Substitutions in a minibinder against a DUF2147 domain-containing protein

The target was a DUF2147 domain-containing protein from a Betaproteobacteria bacterium.

Target sequence: MSTCPTRFSTDFVRATLHLFVLVLAGCGPAWGQAPTPAGLWQTVSDKTGQPAGLVRVVEVDGEYLGTVVAVFSPPRPDANPLCTLCEGDLKDKPVVGMTILRGVRRSGDGYSTGRILDPDEGQFYKCRIALLDDGRKLEVRGYIGIPLLGRSQTWVRKE

Starting binder sequence: SLKMEVKSLFEQFYALKENAENLKEFMQGAEIIFEKLEKVLEEAKTQEDKELVKEVMEPLRKLYKKKYEVMKKREEENQ

This is the structural model for those sequences.
Amino acid sequence: MSTCPTRFSTDFVRATLHLFVLVLAGCGPAWGQAPTPAGLWQTVSDKTGQPAGLVRVVEVDGEYLGTVVAVFSPPRPDANPLCTLCEGDLKDKPVVGMTILRGVRRSGDGYSTGRILDPDEGQFYKCRIALLDDGRKLEVRGYIGIPLLGRSQTWVRKE
Amino acid sequence: SLKMEVKSLFEQFYALKENAENLKEFMQGAEIIFEKLEKVLEEAKTQEDKELVKEVMEPLRKLYKKKYEVMKKREEENQ
Repeated sequence: MSTCPTRFSTDFVRATLHLFVLVLAGCGPAWGQAPTPAGLWQTVSDKTGQPAGLVRVVEVDGEYLGTVVAVFSPPRPDANPLCTLCEGDLKDKPVVGMTILRGVRRSGDGYSTGRILDPDEGQFYKCRIALLDDGRKLEVRGYIGIPLLGRSQTWVRKE
Repeated sequence: SLKMEVKSLFEQFYALKENAENLKEFMQGAEIIFEKLEKVLEEAKTQEDKELVKEVMEPLRKLYKKKYEVMKKREEENQ
């Protein structure tokens, strides 16, 4: 009784409709849309030029948020170092899983000033970002006060 | 200019923080940098320049304290 043909026919039709709708929703963004900061980014060390980790940037309600998903070659053999120098709610929290980039929104042809945390220092910086190389690279400048008082990194898109 | 002098001291502080080999070197180098920043603040002629110098000094003092505690703990563990 619980295996009647009606269930099979109904489930097949509903599954087909949901799959078709999902495919259309997945194709909603137009082809050739300008690249955005959203994606997976490999960070580099300013000091060594070597890969330092991975940051996933997502857009939530018009804000770009960057979360650490991997830390490469830490100074200690700890795959997920703690932010021991962070303050407040971030103190001693794992760096992998931490949102370090926030407050960035579209603004004209670029992006608004946000904030970025350096988890090695536990220090927030004002942050400007720019897409380079047709969206394959992300310039990330962290600064104090005015942009002149800062440092830049170029992140490479992995996704 | 004042902004360029502050920029130079800012960069010297980060170089010291990254490259100091021991606590004594770090403390001595940082003292010189902060003394120069205090002089720049004292000589600033506009409120905007004074506010810039203060806005820079506060985070650098925090970074100094954090790095000092890290280096101090490392010294104690090596004894």

Nothing was tested in a laboratory, so every structure and effect described here is a computational prediction.

Step 1. Lys7Met changed a residue in the binder's first helix that lay against target Leu148 and Leu149. The modelled interaction got weaker, and the starting design remained the current lead. Methionine touched both leucines, as lysine's carbon chain had. Elsewhere, binder Tyr14 stopped packing on target Tyr125 and binder Glu18 met target Lys47, but the local contacts offered no explanation.

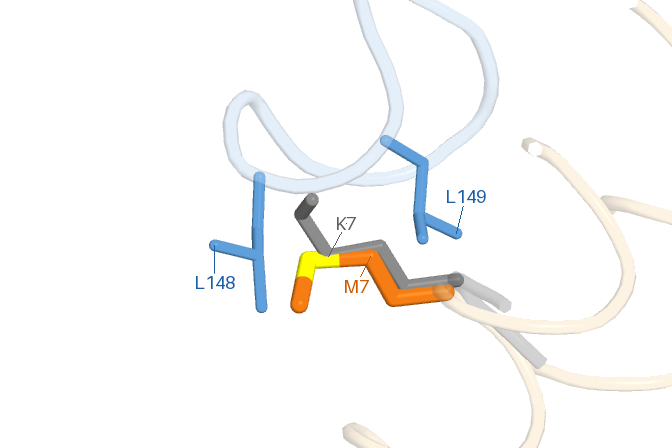
Lys7Met beside target Leu148 and Leu149, with the old side chain in gray, the new one in orange and target residues in blue. Each close-up shows one of several predicted models, with close polar atoms joined by dashes; the description keeps to bonds found in a majority of the models.

Step 2. Glu55Asn, in the binder's third helix, replaced a glutamate that formed a salt bridge with target Lys126 and rested on target Gly145. The result was a much weaker modelled interaction. Asparagine kept neither contact and only grazed target Ile144, probably because it is both shorter and uncharged.

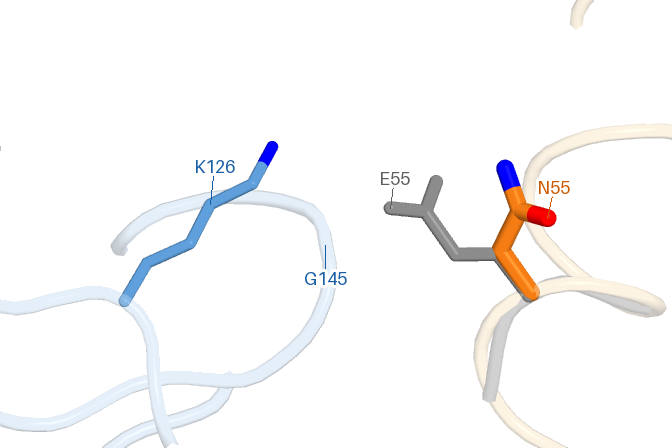
Glu55Asn with target Lys126 and Gly145.

Step 3. Glu55Met exchanged the same glutamate, the partner of target Lys126 and Gly145, for a long nonpolar residue. This weakened the modelled interaction. Methionine still reached Gly145, which may explain why it cost less than asparagine, but it could not form the salt bridge. New contacts from binder Leu52 to target Leu149 and binder Lys62 to target Glu87 did not compensate.

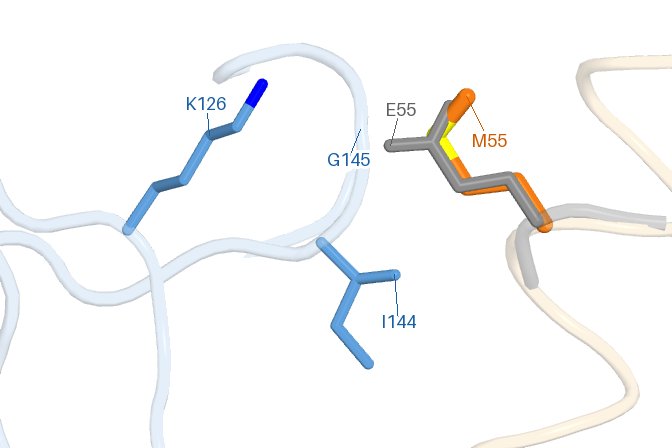
Glu55Met with target Lys126, Ile144 and Gly145.

Step 4. Phe10Ile removed a first-helix aromatic ring that sat against target Ile144, Leu149 and Gly150. The modelled interaction was essentially unchanged, and phenylalanine stayed. Isoleucine touched only Leu149, which binder Leu52 now also reached. Some hydrophobic contact with this loop apparently sufficed, even without a ring.

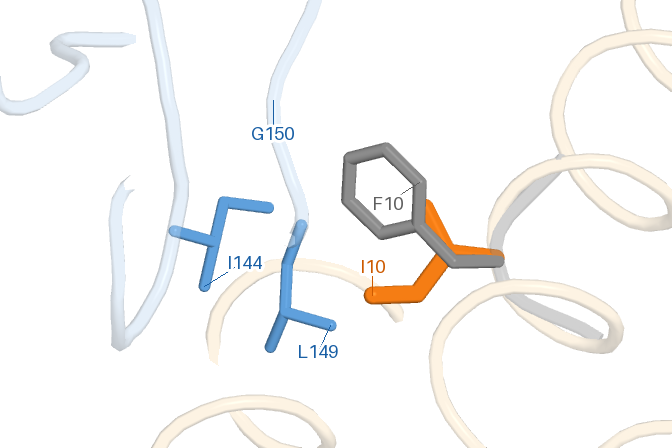
Phe10Ile with target Ile144, Leu149 and Gly150.

Step 5. Leu52Lys put a charge on the third helix where leucine had leaned on target Ile146. The modelled interaction became far weaker. No reliable bound arrangement emerged, so the new contacts were unknown. A likely reason is that lysine's charged tip would give up water near a nonpolar loop with little to gain in return.

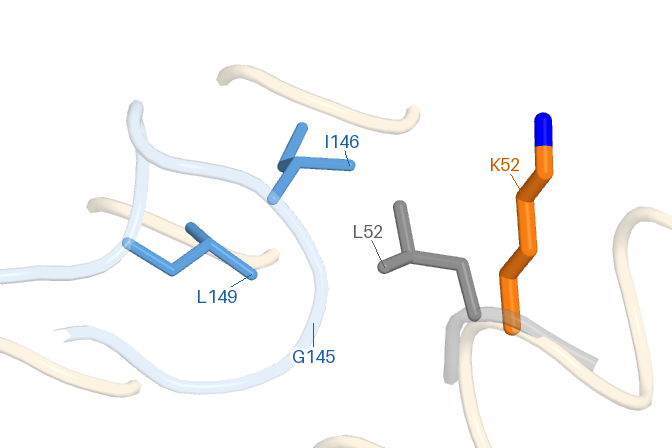
Leu52Lys laid onto the earlier design's pose, with target Gly145, Ile146 and Leu149.

Step 6. Lys66Trp replaced a third-helix lysine that hydrogen-bonded to the backbone of target Leu85, Glu121 and Gly122. It also packed against target Leu85 and Glu87 and formed a salt bridge with the latter. A large weakening of the modelled interaction followed, and the binder could not be placed with confidence. Lysine's slim chain and positive tip seem suited to this cluster of oxygen atoms, whereas tryptophan is bulky, neutral and able to donate only one hydrogen bond.

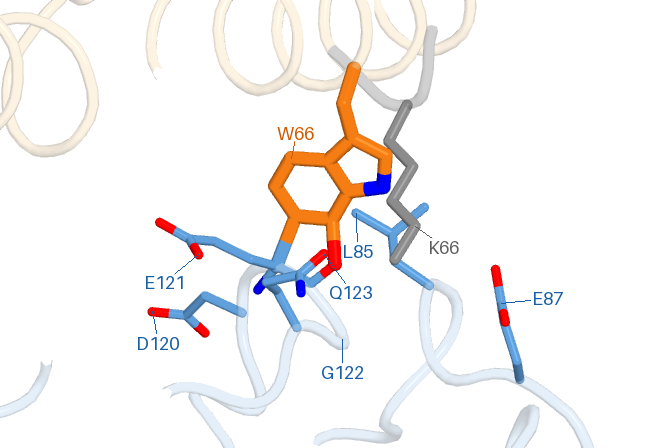
Lys66Trp with target Leu85, Glu87 and Asp120 through Gln123.

Step 7. Met57Leu altered a third-helix residue with no consistent target contact. The modelled interaction got stronger, and this variant became the current lead. Leucine made no regular contact either, although binder Lys62 gained a salt bridge with target Glu87. That pairing had also appeared in the weaker variant of step 3, so it was an uncertain explanation. Leucine may instead have adjusted the packing of the binder's own helices.

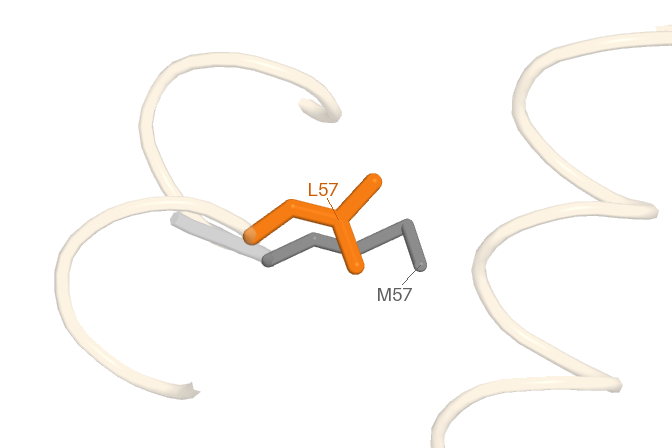
Met57Leu, with no target residue close enough to be drawn.

Step 8. Leu63Ile rearranged a third-helix side chain that lay against target Glu121 and Gln123. The modelled interaction came out weaker than the current lead's. Isoleucine kept Gln123 but lost Glu121. The two side chains are the same size, so shape probably mattered: leucine branches farther from the backbone and may better cover the carbon portions of both target residues.

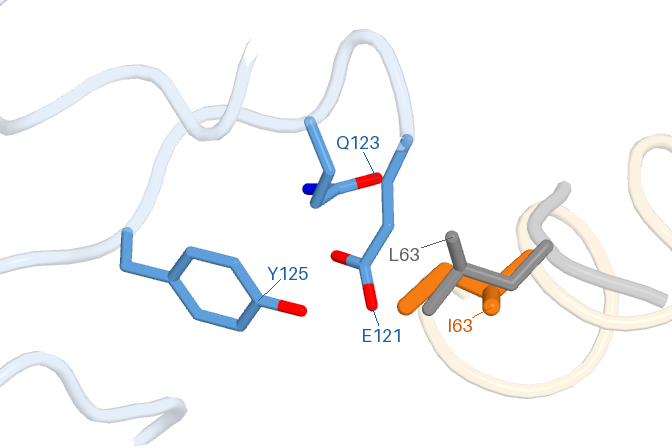
Leu63Ile with target Glu121, Gln123 and Tyr125.

Step 9. Phe10Val placed a small branched residue where the ring met target Ile144, Leu149 and Gly150. With it, the modelled interaction weakened. Valine had no lasting contact with the target and seemed too short to reach even Leu149, which isoleucine had managed. Binder Val56 picked up target Ile144, while binder Glu55 lost target Gly145.

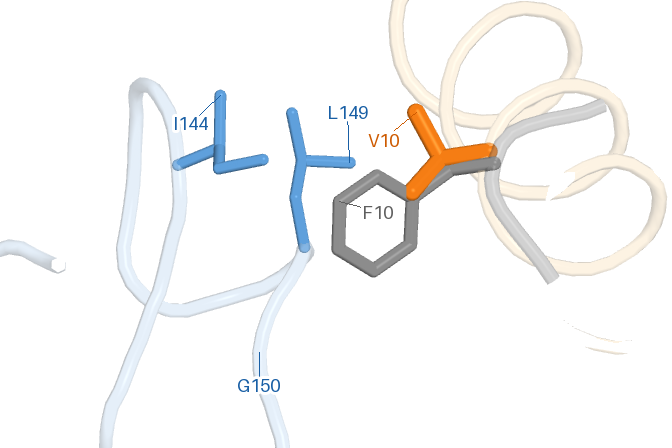
Phe10Val with target Ile144, Leu149 and Gly150.

Step 10. Glu18Arg reversed a charge on the first helix. In the current lead, this glutamate formed a salt bridge with target Lys47 but also sat near the like-charged target Glu121. The modelled interaction held about steady, and the substitution was not kept. Arginine found no regular partner, and binder Leu52 lost a contact with target Gly145. Giving up an attraction and a repulsion together may have roughly cancelled out.

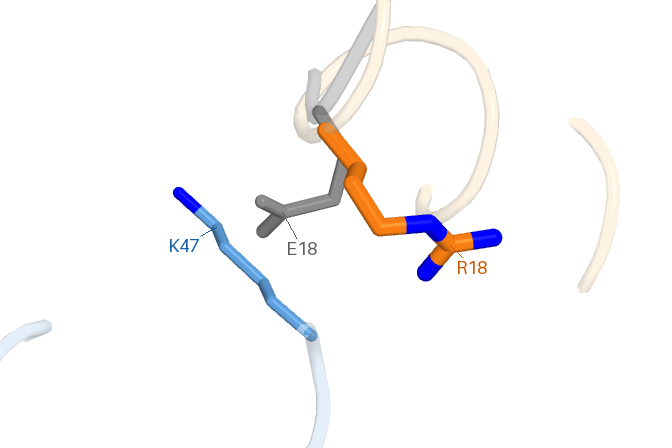
Glu18Arg with target Lys47.

Step 11. Leu52Met changed the leucine that, in the current lead, fitted against target Gly145 and Ile146. A weaker modelled interaction resulted. Methionine merely brushed target Ile146 and Leu149. Taken with the lysine variant, this suggested that the site favors leucine's compact, branched shape as well as its nonpolar character.

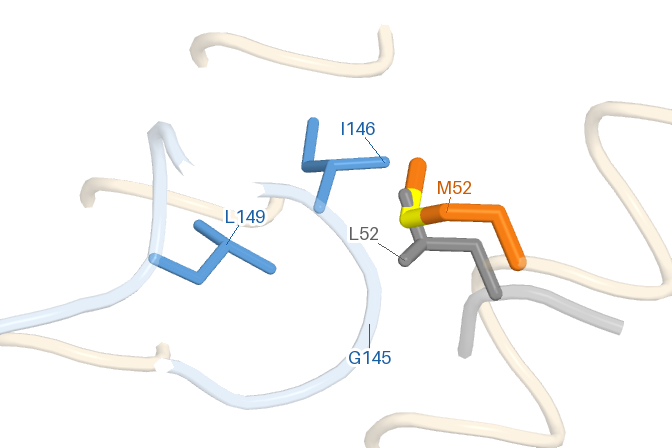
Leu52Met with target Gly145, Ile146 and Leu149.

Step 12. Lys7Met was tried again, now alongside Leu57, with the lysine still resting on target Leu148 and Leu149. The modelled interaction was far weaker than the current lead's. Methionine again kept both contacts, and binder Val56 gained one with target Ile144. The contacts did not account for the loss, but in two backgrounds a more hydrophobic residue had fared worse beside hydrophobic partners.

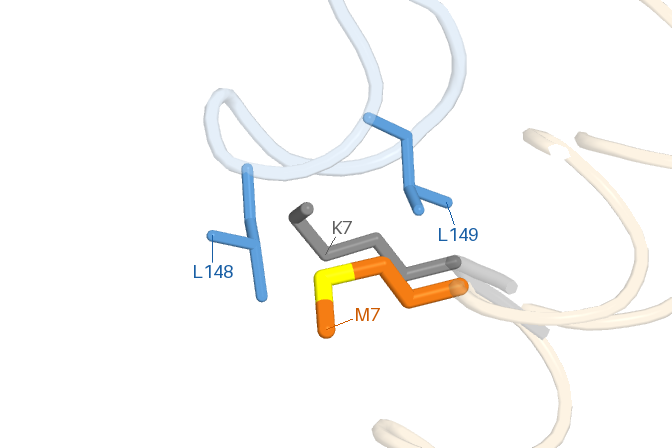
Lys7Met with target Leu148 and Leu149.

Step 13. Pro59Val replaced a proline within the third helix that touched target Ile144. This strengthened the modelled interaction, and the variant, carrying Met57Leu/Pro59Val, became the current lead. Valine kept Ile144 and added target Gln123. Binder Leu52 gained target Leu149, and binder Glu55 shifted from target Lys126 and Gly145 to Ile144. The salt bridges of binder Glu55 and Lys62 both disappeared, so neither was indispensable. Valine restores the backbone hydrogen-bond donor that proline lacks, which may have let the helix settle more closely on the target.

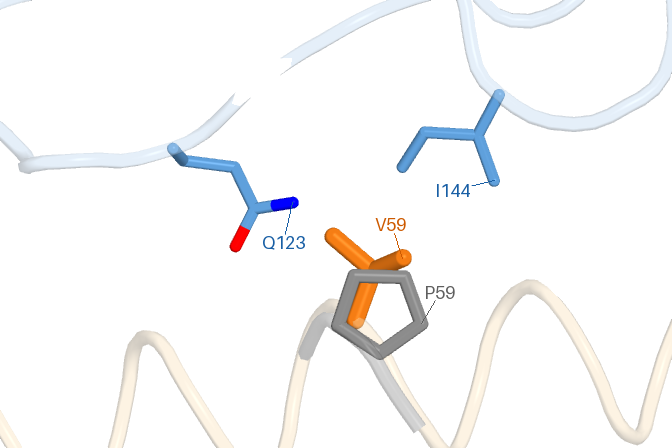
Pro59Val with target Gln123 and Ile144.

Step 14. Glu55Leu revisited a glutamate whose only packing partner was now target Ile144. The modelled interaction weakened sharply, leaving no dependable model of the complex. Leucine might have seemed a good match for isoleucine, yet all three neutral replacements at this position had done worse. The negative charge may help near target Lys126 even without a direct salt bridge.

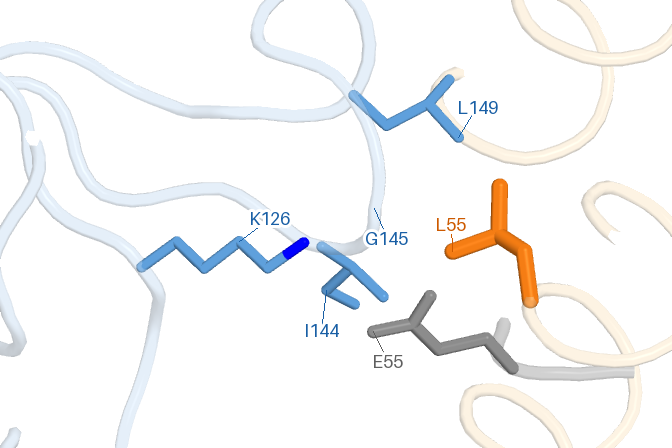
Glu55Leu laid onto the earlier design's pose, with target Lys126, Ile144, Gly145 and Leu149.

Step 15. Lys62Arg altered a third-helix residue that only skimmed target Glu87 and Gln123. There was no appreciable change in the modelled interaction, so lysine stayed. Arginine formed a salt bridge with Glu87 and a hydrogen bond to Gln123. Such bonds may add little when they merely replace bonds to water and restrain a flexible side chain.

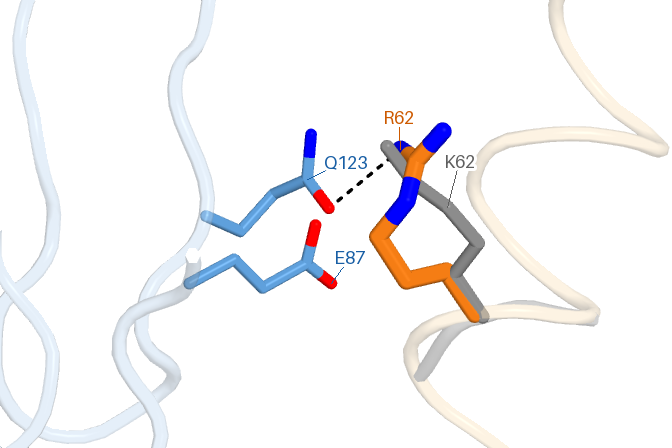
Lys62Arg with target Glu87 and Gln123.

Step 16. Leu63Ala trimmed the side chain lying against target Glu121 and Gln123 to a methyl group. The modelled interaction got much weaker, and the binder's placement became uncertain. Alanine presumably left a gap over both residues, consistent with the smaller loss when isoleucine gave up just one of them.

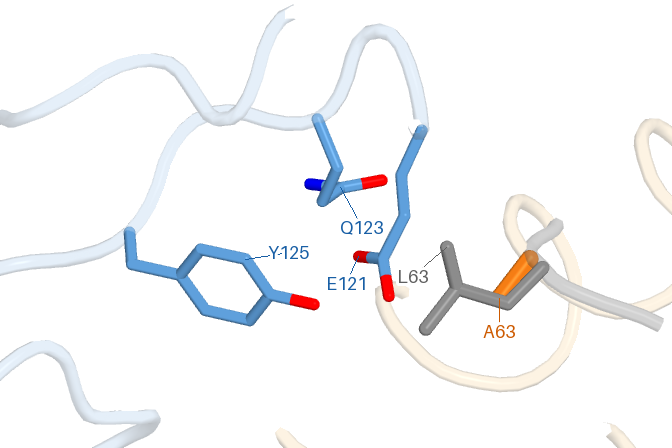
Leu63Ala laid onto the earlier design's pose, with target Glu121, Gln123 and Tyr125.

Step 17. Phe10Met put a flexible chain in place of the ring against target Ile144, Leu149 and Gly150. The modelled interaction grew stronger, making this variant the current lead. Methionine gave up Gly150 but held both Ile144 and Leu149. It probably combined the reach that valine lacked with a more adaptable fit than phenylalanine or isoleucine offered.

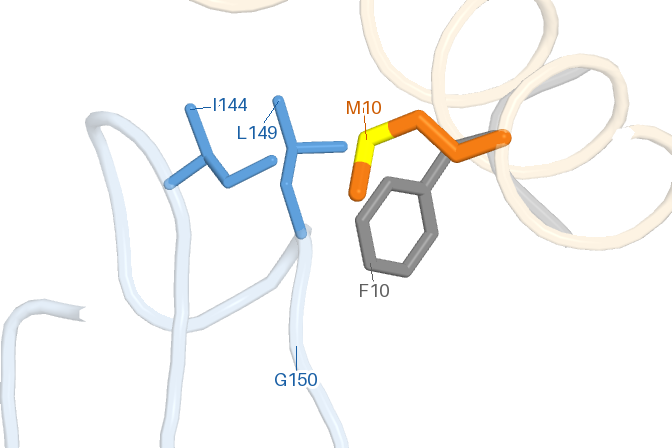
Phe10Met with target Ile144, Leu149 and Gly150.

The best design overall carried Phe10Met/Met57Leu/Pro59Val. Its modelled interaction was far stronger than the starting design's, and its interface was predicted with confidence.

Final binder sequence: SLKMEVKSLMEQFYALKENAENLKEFMQGAEIIFEKLEKVLEEAKTQEDKELVKEVLEVLRKLYKKKYEVMKKREEENQ

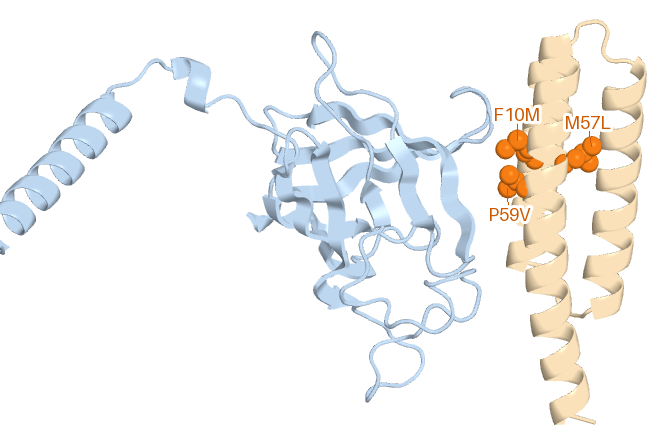
The whole final complex, with the target in pale blue, the binder in pale orange and the side chains that differ from the start as orange spheres.

Against this target, the predictions favor well-fitted nonpolar side chains on the loop from Ile144 to Leu149: methionine at binder position 10, leucine at 52 and valine at 59. They also favor leucine at binder position 63, covering target Glu121 and Gln123, and lysine at 66, engaging target Glu87 and the nearby backbone. Binder Lys7 and Glu55 were preferred to every replacement tried, and Leu57 helped without a steady target contact. Binder Tyr14 and Lys17 paired with target Tyr125 and Glu121, respectively, but were never varied.

The predictions argue against small residues at binder positions 10 and 63, lysine or methionine at 52, a bulky neutral ring at 66, and removing the charge at 7 or 55. Arginine at 18 or 62 brought no predicted benefit, and neither an extra salt bridge nor greater hydrophobicity was enough by itself to strengthen the modelled interaction.